Redesigning a helical minibinder against an RlpA-like double-psi beta-barrel protein

The most distinctive residue at this site was a cysteine held between a glycine and a proline on a loop of the target, a double-psi beta-barrel domain of an RlpA-like protein from the fungus Ceraceosorus. Around that loop lay a strand with a phenylalanine, a helix ending near an aspartate, and a second aspartate on another strand. The site therefore offered a binder both greasy surface and negative charge. The binder was a small helical protein of 74 residues. No experiment was done: the structures and every effect on binding were predicted by a model.

Target sequence: MRARDGNHHHHSHKKANNRIKTGAKITFYAVRPHHHSGEQLAKPSCGGSTPKDEDMIAAAPANSPAKCGDHVTIKHGSKEVTVKVIDTCEGCPKMGLDLSKGAFQKLATLDAGVIEGAQFWIN

Starting binder sequence: MTLEELKEEKNRLVRQVAWIEVWDPEDLAEAKRLIEEARILLRILEAMPPEDREAGEREVERILKRLREVIARQ

In silico complex, binder last:
Amino acid sequence: MRARDGNHHHHSHKKANNRIKTGAKITFYAVRPHHHSGEQLAKPSCGGSTPKDEDMIAAAPANSPAKCGDHVTIKHGSKEVTVKVIDTCEGCPKMGLDLSKGAFQKLATLDAGVIEGAQFWIN
Amino acid sequence: MTLEELKEEKNRLVRQVAWIEVWDPEDLAEAKRLIEEARILLRILEAMPPEDREAGEREVERILKRLREVIARQ
Repeated sequence: MRARDGNHHHHSHKKANNRIKTGAKITFYAVRPHHHSGEQLAKPSCGGSTPKDEDMIAAAPANSPAKCGDHVTIKHGSKEVTVKVIDTCEGCPKMGLDLSKGAFQKLATLDAGVIEGAQFWIN
Repeated sequence: MTLEELKEEKNRLVRQVAWIEVWDPEDLAEAKRLIEEARILLRILEAMPPEDREAGEREVERILKRLREVIARQ
């Protein structure tokens, strides 16, 4: 298969235009569901062992710029967190990320439920 | 539903609202109001003795039921 990669363009030194995504929606999920409410946490689609709620990890939608294994930094106000993409978020919008509880708590209380207008970039 | 179960259900619904990309604007505004109302009431209930929470828990259930109805219209 022939990779059509943008990093093969003759401008590999792409305009240091590290495109920061804005307007991102950040949610969280329980890695270990408290009660089985009809859902069961599947193993991470990117491989690896079952993570813990305190791990700095995320699920990204299949059409996300963030891919399996990527490290993504998320910024909201003065707070930041860096997470590893280990799973697929089947319901997330393109610019959405679904974080572990531990990672989300670096940005906001769980009481908030969602962060809108966040920024993120792939490291 | 207990306080902890209601907090989990509220967060599940918040995720659903966040994941819908296209909304009727009036419905989105209503969903946001319902979410805020539930969030505030849950904080109040958390500060109360557990034995005093029943009426408030029923009110959170009503709010979340309405929120589910708004979501279902999308």

In the starting design, helix 1 of the binder did most of the work. Its W19 lay against C89, G91, C92 and P93 of the target, the cysteine loop. Its R15 paired with the target's D98 and also bonded to the backbone of F28, while N11 rested on F28 and V14 on G113 and V114. The side chain of K10 bonded to the backbone of D111, and the backbone of A18 bonded to K25. From helix 2, R39 formed a salt bridge with D111. Each variant below was built on the incumbent, meaning the best design so far, and was compared with it.

The first variant carried one replacement, K to R at position 10, in helix 1. It was predicted to strengthen binding and became the incumbent. K10 had bonded to the backbone of the target's D111, and R10 did the same. Both side chains are positive, so the gain may have come from arginine's larger, flatter group, which can form more hydrogen bonds. Nearby, the binder's E8 now met H34 of the target, and N11 bonded to the backbone of F28.

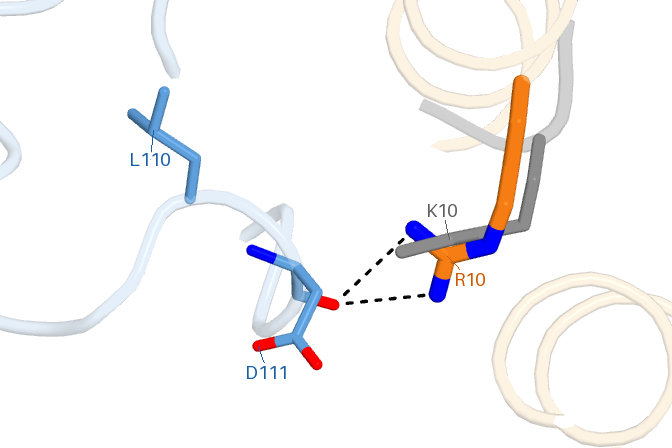
K to R at position 10, with the old side chain in gray, the new one in orange and the target's L110 and D111 in blue. Only one of the repeated predictions is pictured each time, with dashes for its possible hydrogen bonds; the text follows the consensus of the predictions, so the two can differ.

The next variant combined W to H at position 19 in helix 1 with R to K at position 39 in helix 2. Its predicted affinity was far lower, and the incumbent stayed. W19 had covered the cysteine loop and R39 had held D111 by charge. The model gave no trustworthy pose for the pair, so the new contacts are unknown. Losing the broad aromatic surface of tryptophan may have hurt, but the two replacements cannot be separated here.

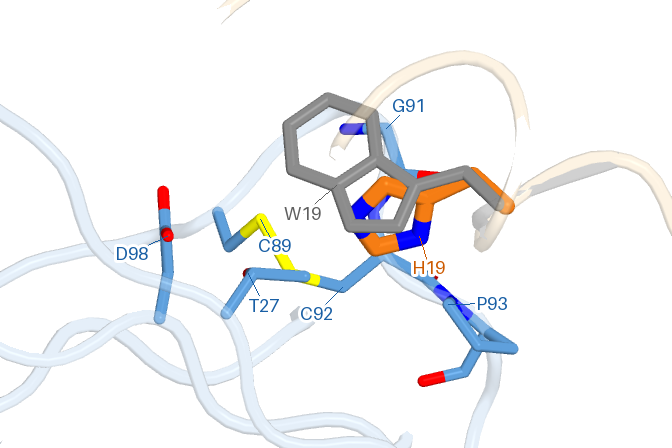
W to H at position 19, with the variant laid onto the earlier pose, near the target's T27, C89, G91, C92, P93 and D98.

Position 39 was then changed alone, from R to Q. This variant came out behind in the prediction and was dropped. R39 had made a salt bridge with the target's D111; Q39 still touched that residue and hydrogen-bonded to it, but glutamine has no charge. The loss of charge attraction is a likely reason. The binder's N11 also lost its bond to the backbone of F28, which may have added to the cost.

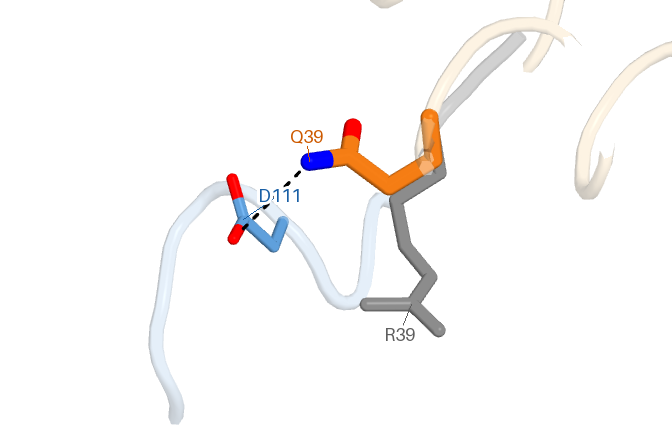
R to Q at position 39, beside the target's D111.

Another variant paired N to Y at position 11, in helix 1, with V to G at position 22, in the loop after it. By the model it was much more likely to bind, and it became the incumbent. N11 had touched F28 and bonded to its backbone. Y11 gave up that bond but lay against both F28 and L110, and an aromatic ring plausibly suits such a greasy pair better than a small polar amide. Position 22 touched nothing on the target before or after, so any effect of the glycine would have been indirect, and its share of the gain is unknown.

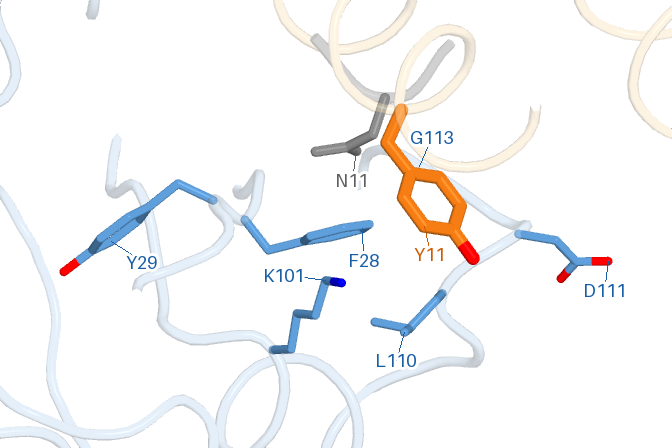
N to Y at position 11, among the target's F28, Y29, K101, L110, D111 and G113.

A single charge reversal followed in helix 2: R to E at position 43. It was predicted to be neutral, and the incumbent was kept. R43 had formed a salt bridge with the target's D111, and E43 had no lasting contact with the target. The lost contact may have been redundant, since the incumbent's R39 also paired with D111.

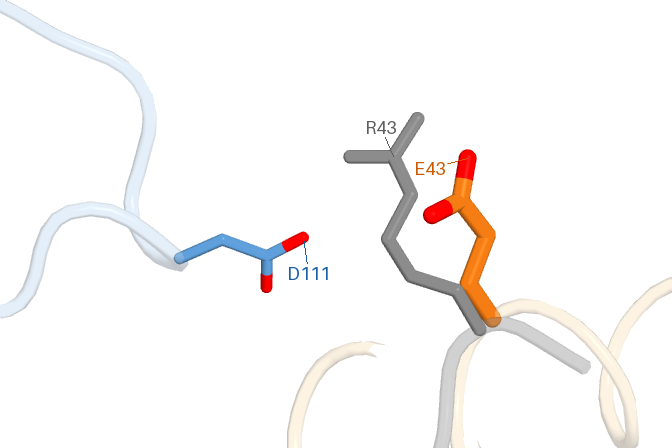
R to E at position 43, beside the target's D111.

Two replacements near the end of helix 1 came next, A to Q at position 18 and E to F at position 21, in the loop. Together they were predicted to weaken binding severely, so neither was carried forward. A18 had bonded to K25 through its backbone and sat against V114, while E21 only grazed P93. The variant's pose could not be trusted. The longer glutamine may have crowded a close approach at position 18, though the phenylalanine could equally have contributed.

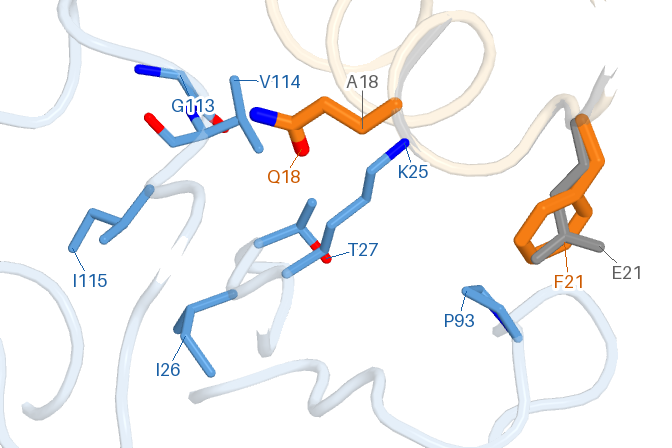
A to Q at position 18 and E to F at position 21, laid onto the earlier pose near the target's K25, I26, T27, P93, G113, V114 and I115.

The following variant exchanged R for W at position 15 and W for S at position 19, both in helix 1. Its predicted affinity was far lower, and the incumbent remained. R15 had rested on T27 and paired with D98, while W19 had covered G91, C92 and P93. No reliable pose was obtained. Tryptophan cannot replace the charge that met D98, and serine offers little surface for the cysteine loop; either loss, or both, could account for the result.

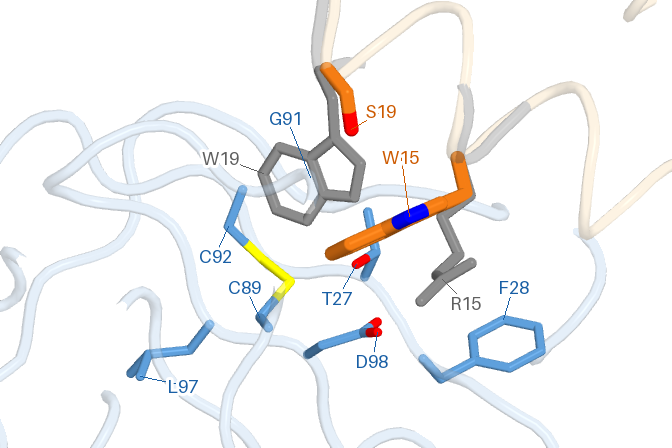
R to W at position 15 and W to S at position 19, laid onto the earlier pose near the target's T27, F28, C89, G91, C92, L97 and D98.

The pair W to H at position 19 and R to K at position 39 was then tried again, now in a binder that carried Y11 and G22. This time it came out ahead in the prediction and became the incumbent. H19 kept contact with G91 and C92, gave up P93, and gained a hydrogen bond to T27. K39 only just reached D111, where R39 had formed a salt bridge. The polar ring of histidine may suit the mix of T27 and the cysteine loop, but the credit cannot be divided between the replacements. The same pair had failed without Y11 and G22, so its effect seems to depend on the rest of the interface.

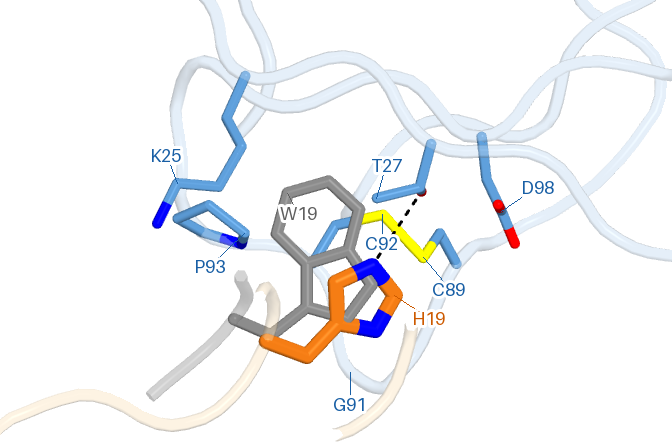
W to H at position 19, near the target's K25, T27, C89, G91, C92, P93 and D98.

The next variant joined H to Y at position 19 with K to A at position 39. It was predicted to be strongly deleterious and was not kept. Y19 preserved the bond to T27 and touched more of the cysteine loop, C89 included, while A39 lost the faint contact that K39 had made with D111. V14 of the binder also came away from V114. These contacts do not really explain so large a drop, and it is unclear which replacement was responsible.

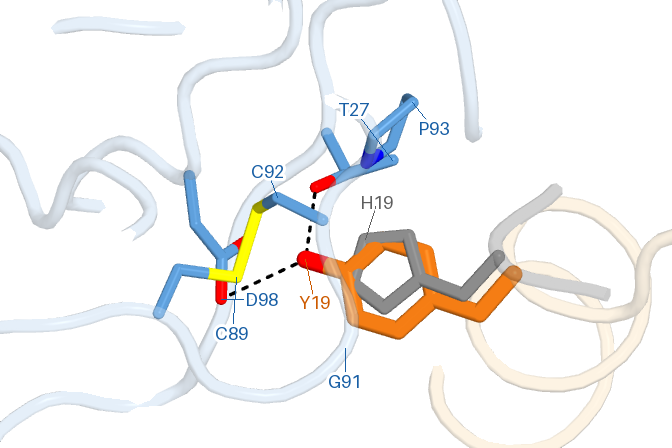
H to Y at position 19, near the target's T27, C89, G91, C92, P93 and D98.

Helix 1 was changed at both ends of its contact surface in a variant with R to Y at position 10 and A to T at position 18. By the model it was far less likely to bind, and the incumbent stood. R10 had bonded to the backbone of D111; A18 had bonded to K25 through its own backbone and rested on V114. No dependable pose emerged. Tyrosine lacks arginine's positive charge, and threonine is bulkier than alanine, so either could have disturbed the fit.

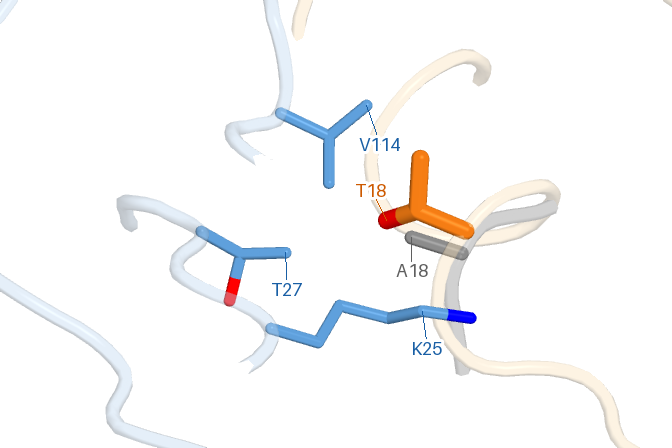
A to T at position 18, laid onto the earlier pose near the target's K25, T27 and V114.

Two neighbors were replaced next: V to A at position 14 and R to M at position 15. Binding was predicted to be much weaker, and the variant was set aside. V14 had filled in against G113 and V114, and R15 had touched Y29 and paired with D98. The binder settled in a different pose, in which neither new side chain held on to the target. Methionine cannot pair with D98 and alanine offers less surface than valine, but the losses arrived together.

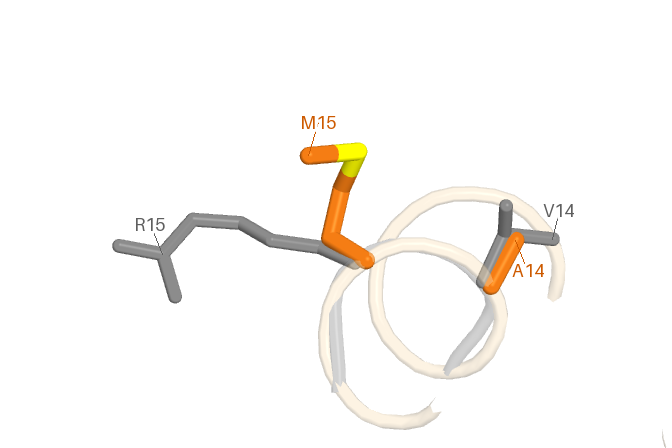
V to A at position 14 and R to M at position 15, with the old binder laid onto the new pose, where no target residue lies close enough to be drawn.

A more polar pair came after that, Y to K at position 11 and V to N at position 14. The variant fell far behind the incumbent in predicted affinity and was rejected. Y11 had lain against F28 and L110, and V14 against G113 and V114. The new pose was too uncertain to read. Both replacements put polar groups where greasy ones had been, which is a plausible common cause.

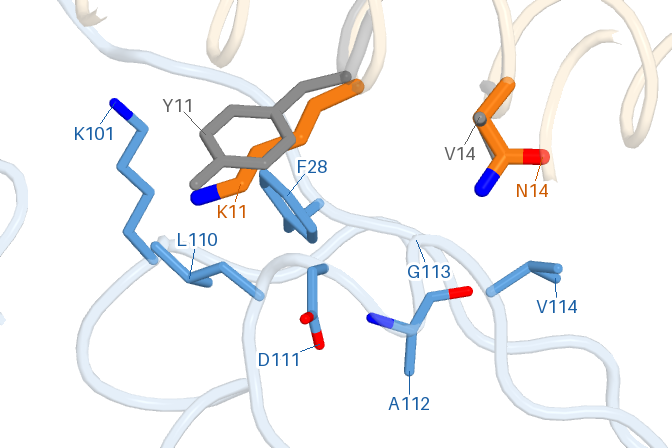
Y to K at position 11 and V to N at position 14, laid onto the earlier pose near the target's F28, K101, L110, D111, A112, G113 and V114.

One replacement alone, E to H at position 8 near the start of helix 1, was predicted to weaken binding greatly, and the incumbent was retained. E8 had formed a salt bridge with the target's K101. In the variant the binder took up a different pose, with H8 against G91 and C92. Histidine lacks the negative charge that paired with K101, and losing that attraction may have helped to release the original pose.

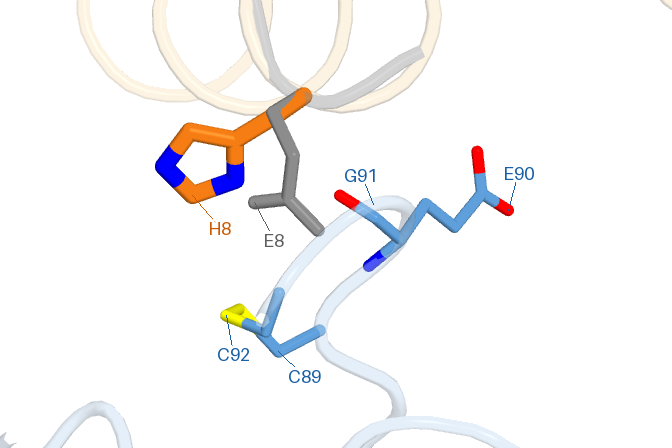
E to H at position 8, with the old binder laid onto the new pose, near the target's C89, E90, G91 and C92.

At position 14, V to L was tested by itself. It was predicted to be deleterious, though not among the worst, and was not adopted. L14 touched the same residues as V14 had, G113 and V114, so the list of contacts does not explain the loss. Leucine is slightly larger, and a tight fit at this spot is one possible reason.

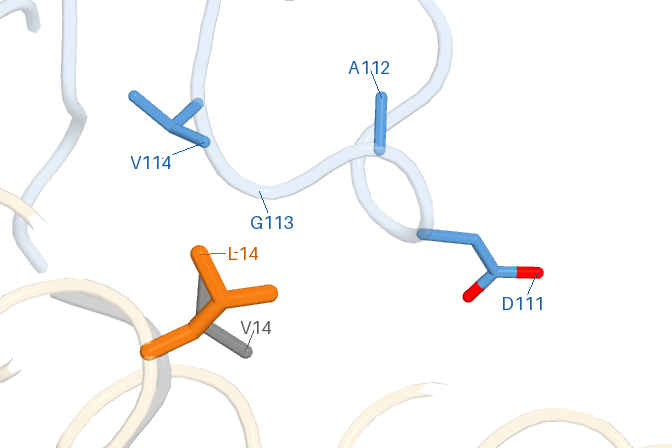
V to L at position 14, near the target's D111, A112, G113 and V114.

A bulkier pairing put F in place of V at position 14 and L in place of R at position 15. Predicted affinity dropped sharply, and the incumbent was unchanged. V14 had sat on G113 and V114, and R15 had touched Y29 and paired with D98. In the variant the binder moved elsewhere, F14 met N123, and L15 found no stable partner. The lost charge at position 15 and the added bulk at position 14 are both reasonable suspects.

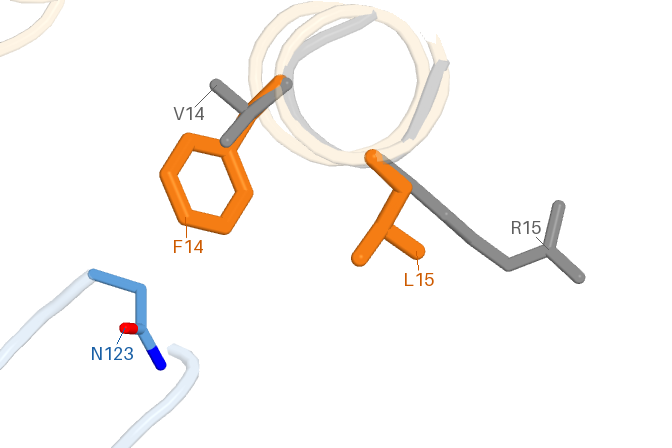
V to F at position 14 and R to L at position 15, with the old binder laid onto the new pose, near the target's N123.

The remaining variant joined E to Q at position 9 with H to F at position 19. It was predicted to bind about as well as the incumbent, which was therefore kept. Position 9 had no lasting contact with the target before or after. F19 lost the hydrogen bond to T27 but touched T27, C89, G91 and C92, so wider aromatic contact may have made up for the missing bond. R15 also let go of Y29.

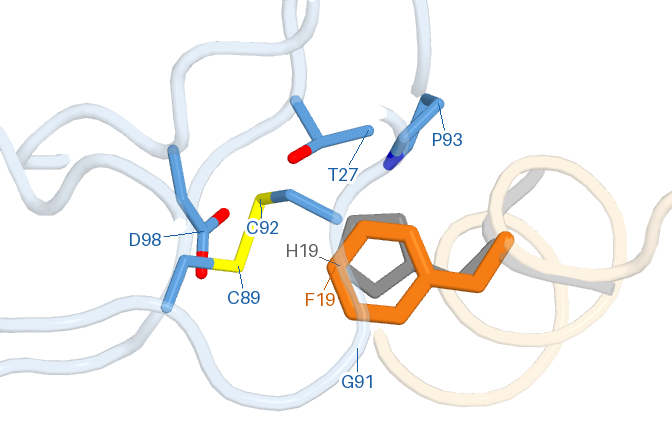
H to F at position 19, near the target's T27, C89, G91, C92, P93 and D98.

The best design overall was thus the incumbent that carried R10, Y11, H19, G22 and K39. Its predicted affinity was far higher than that of the starting design, and its modelled interface was confident.

Final binder sequence: MTLEELKEERYRLVRQVAHIEGWDPEDLAEAKRLIEEAKILLRILEAMPPEDREAGEREVERILKRLREVIARQ

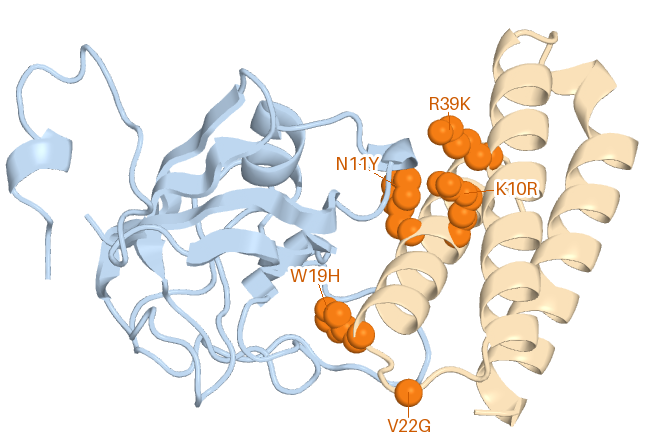
The whole final complex, with the target in pale blue, the binder in pale orange and the side chains that differ from the start as orange spheres.

Taken together, the predictions favored a binder that met this target mainly through one face of helix 1. At position 10 they favored a positive side chain that reached the backbone of D111, with arginine ahead of lysine. At position 11 they favored an aromatic ring against F28 and L110, although the tyrosine arrived together with G22. Position 8 appeared to need its negative charge for K101, and the evidence there was clean because that replacement was made alone.

Position 14 favored valine, small and greasy, against G113 and V114. Leucine alone cost some predicted affinity, and alanine, asparagine and phenylalanine all appeared in much weaker variants, though always with a second change. Position 15 favored arginine, facing D98; every uncharged replacement there coincided with a large loss, again never in isolation. Position 18 favored alanine, since both larger side chains tried there came with large losses, each beside another replacement.

Position 19 favored a ring over the cysteine loop, but which ring worked depended on its surroundings. Histidine failed in one background and succeeded in another, phenylalanine was level with it, and tyrosine did badly alongside the loss of K39. In helix 2, a positive charge at position 39 looked useful near D111, though its weight was uncertain because K39 barely reached that residue, while position 43 tolerated a reversed charge. For this target, then, the predictions advised against removing the charges that faced K101 and D98, against bulk or polarity at position 14, and against larger side chains at position 18. They also suggested that a replacement that failed once may deserve another trial after its neighbors have changed.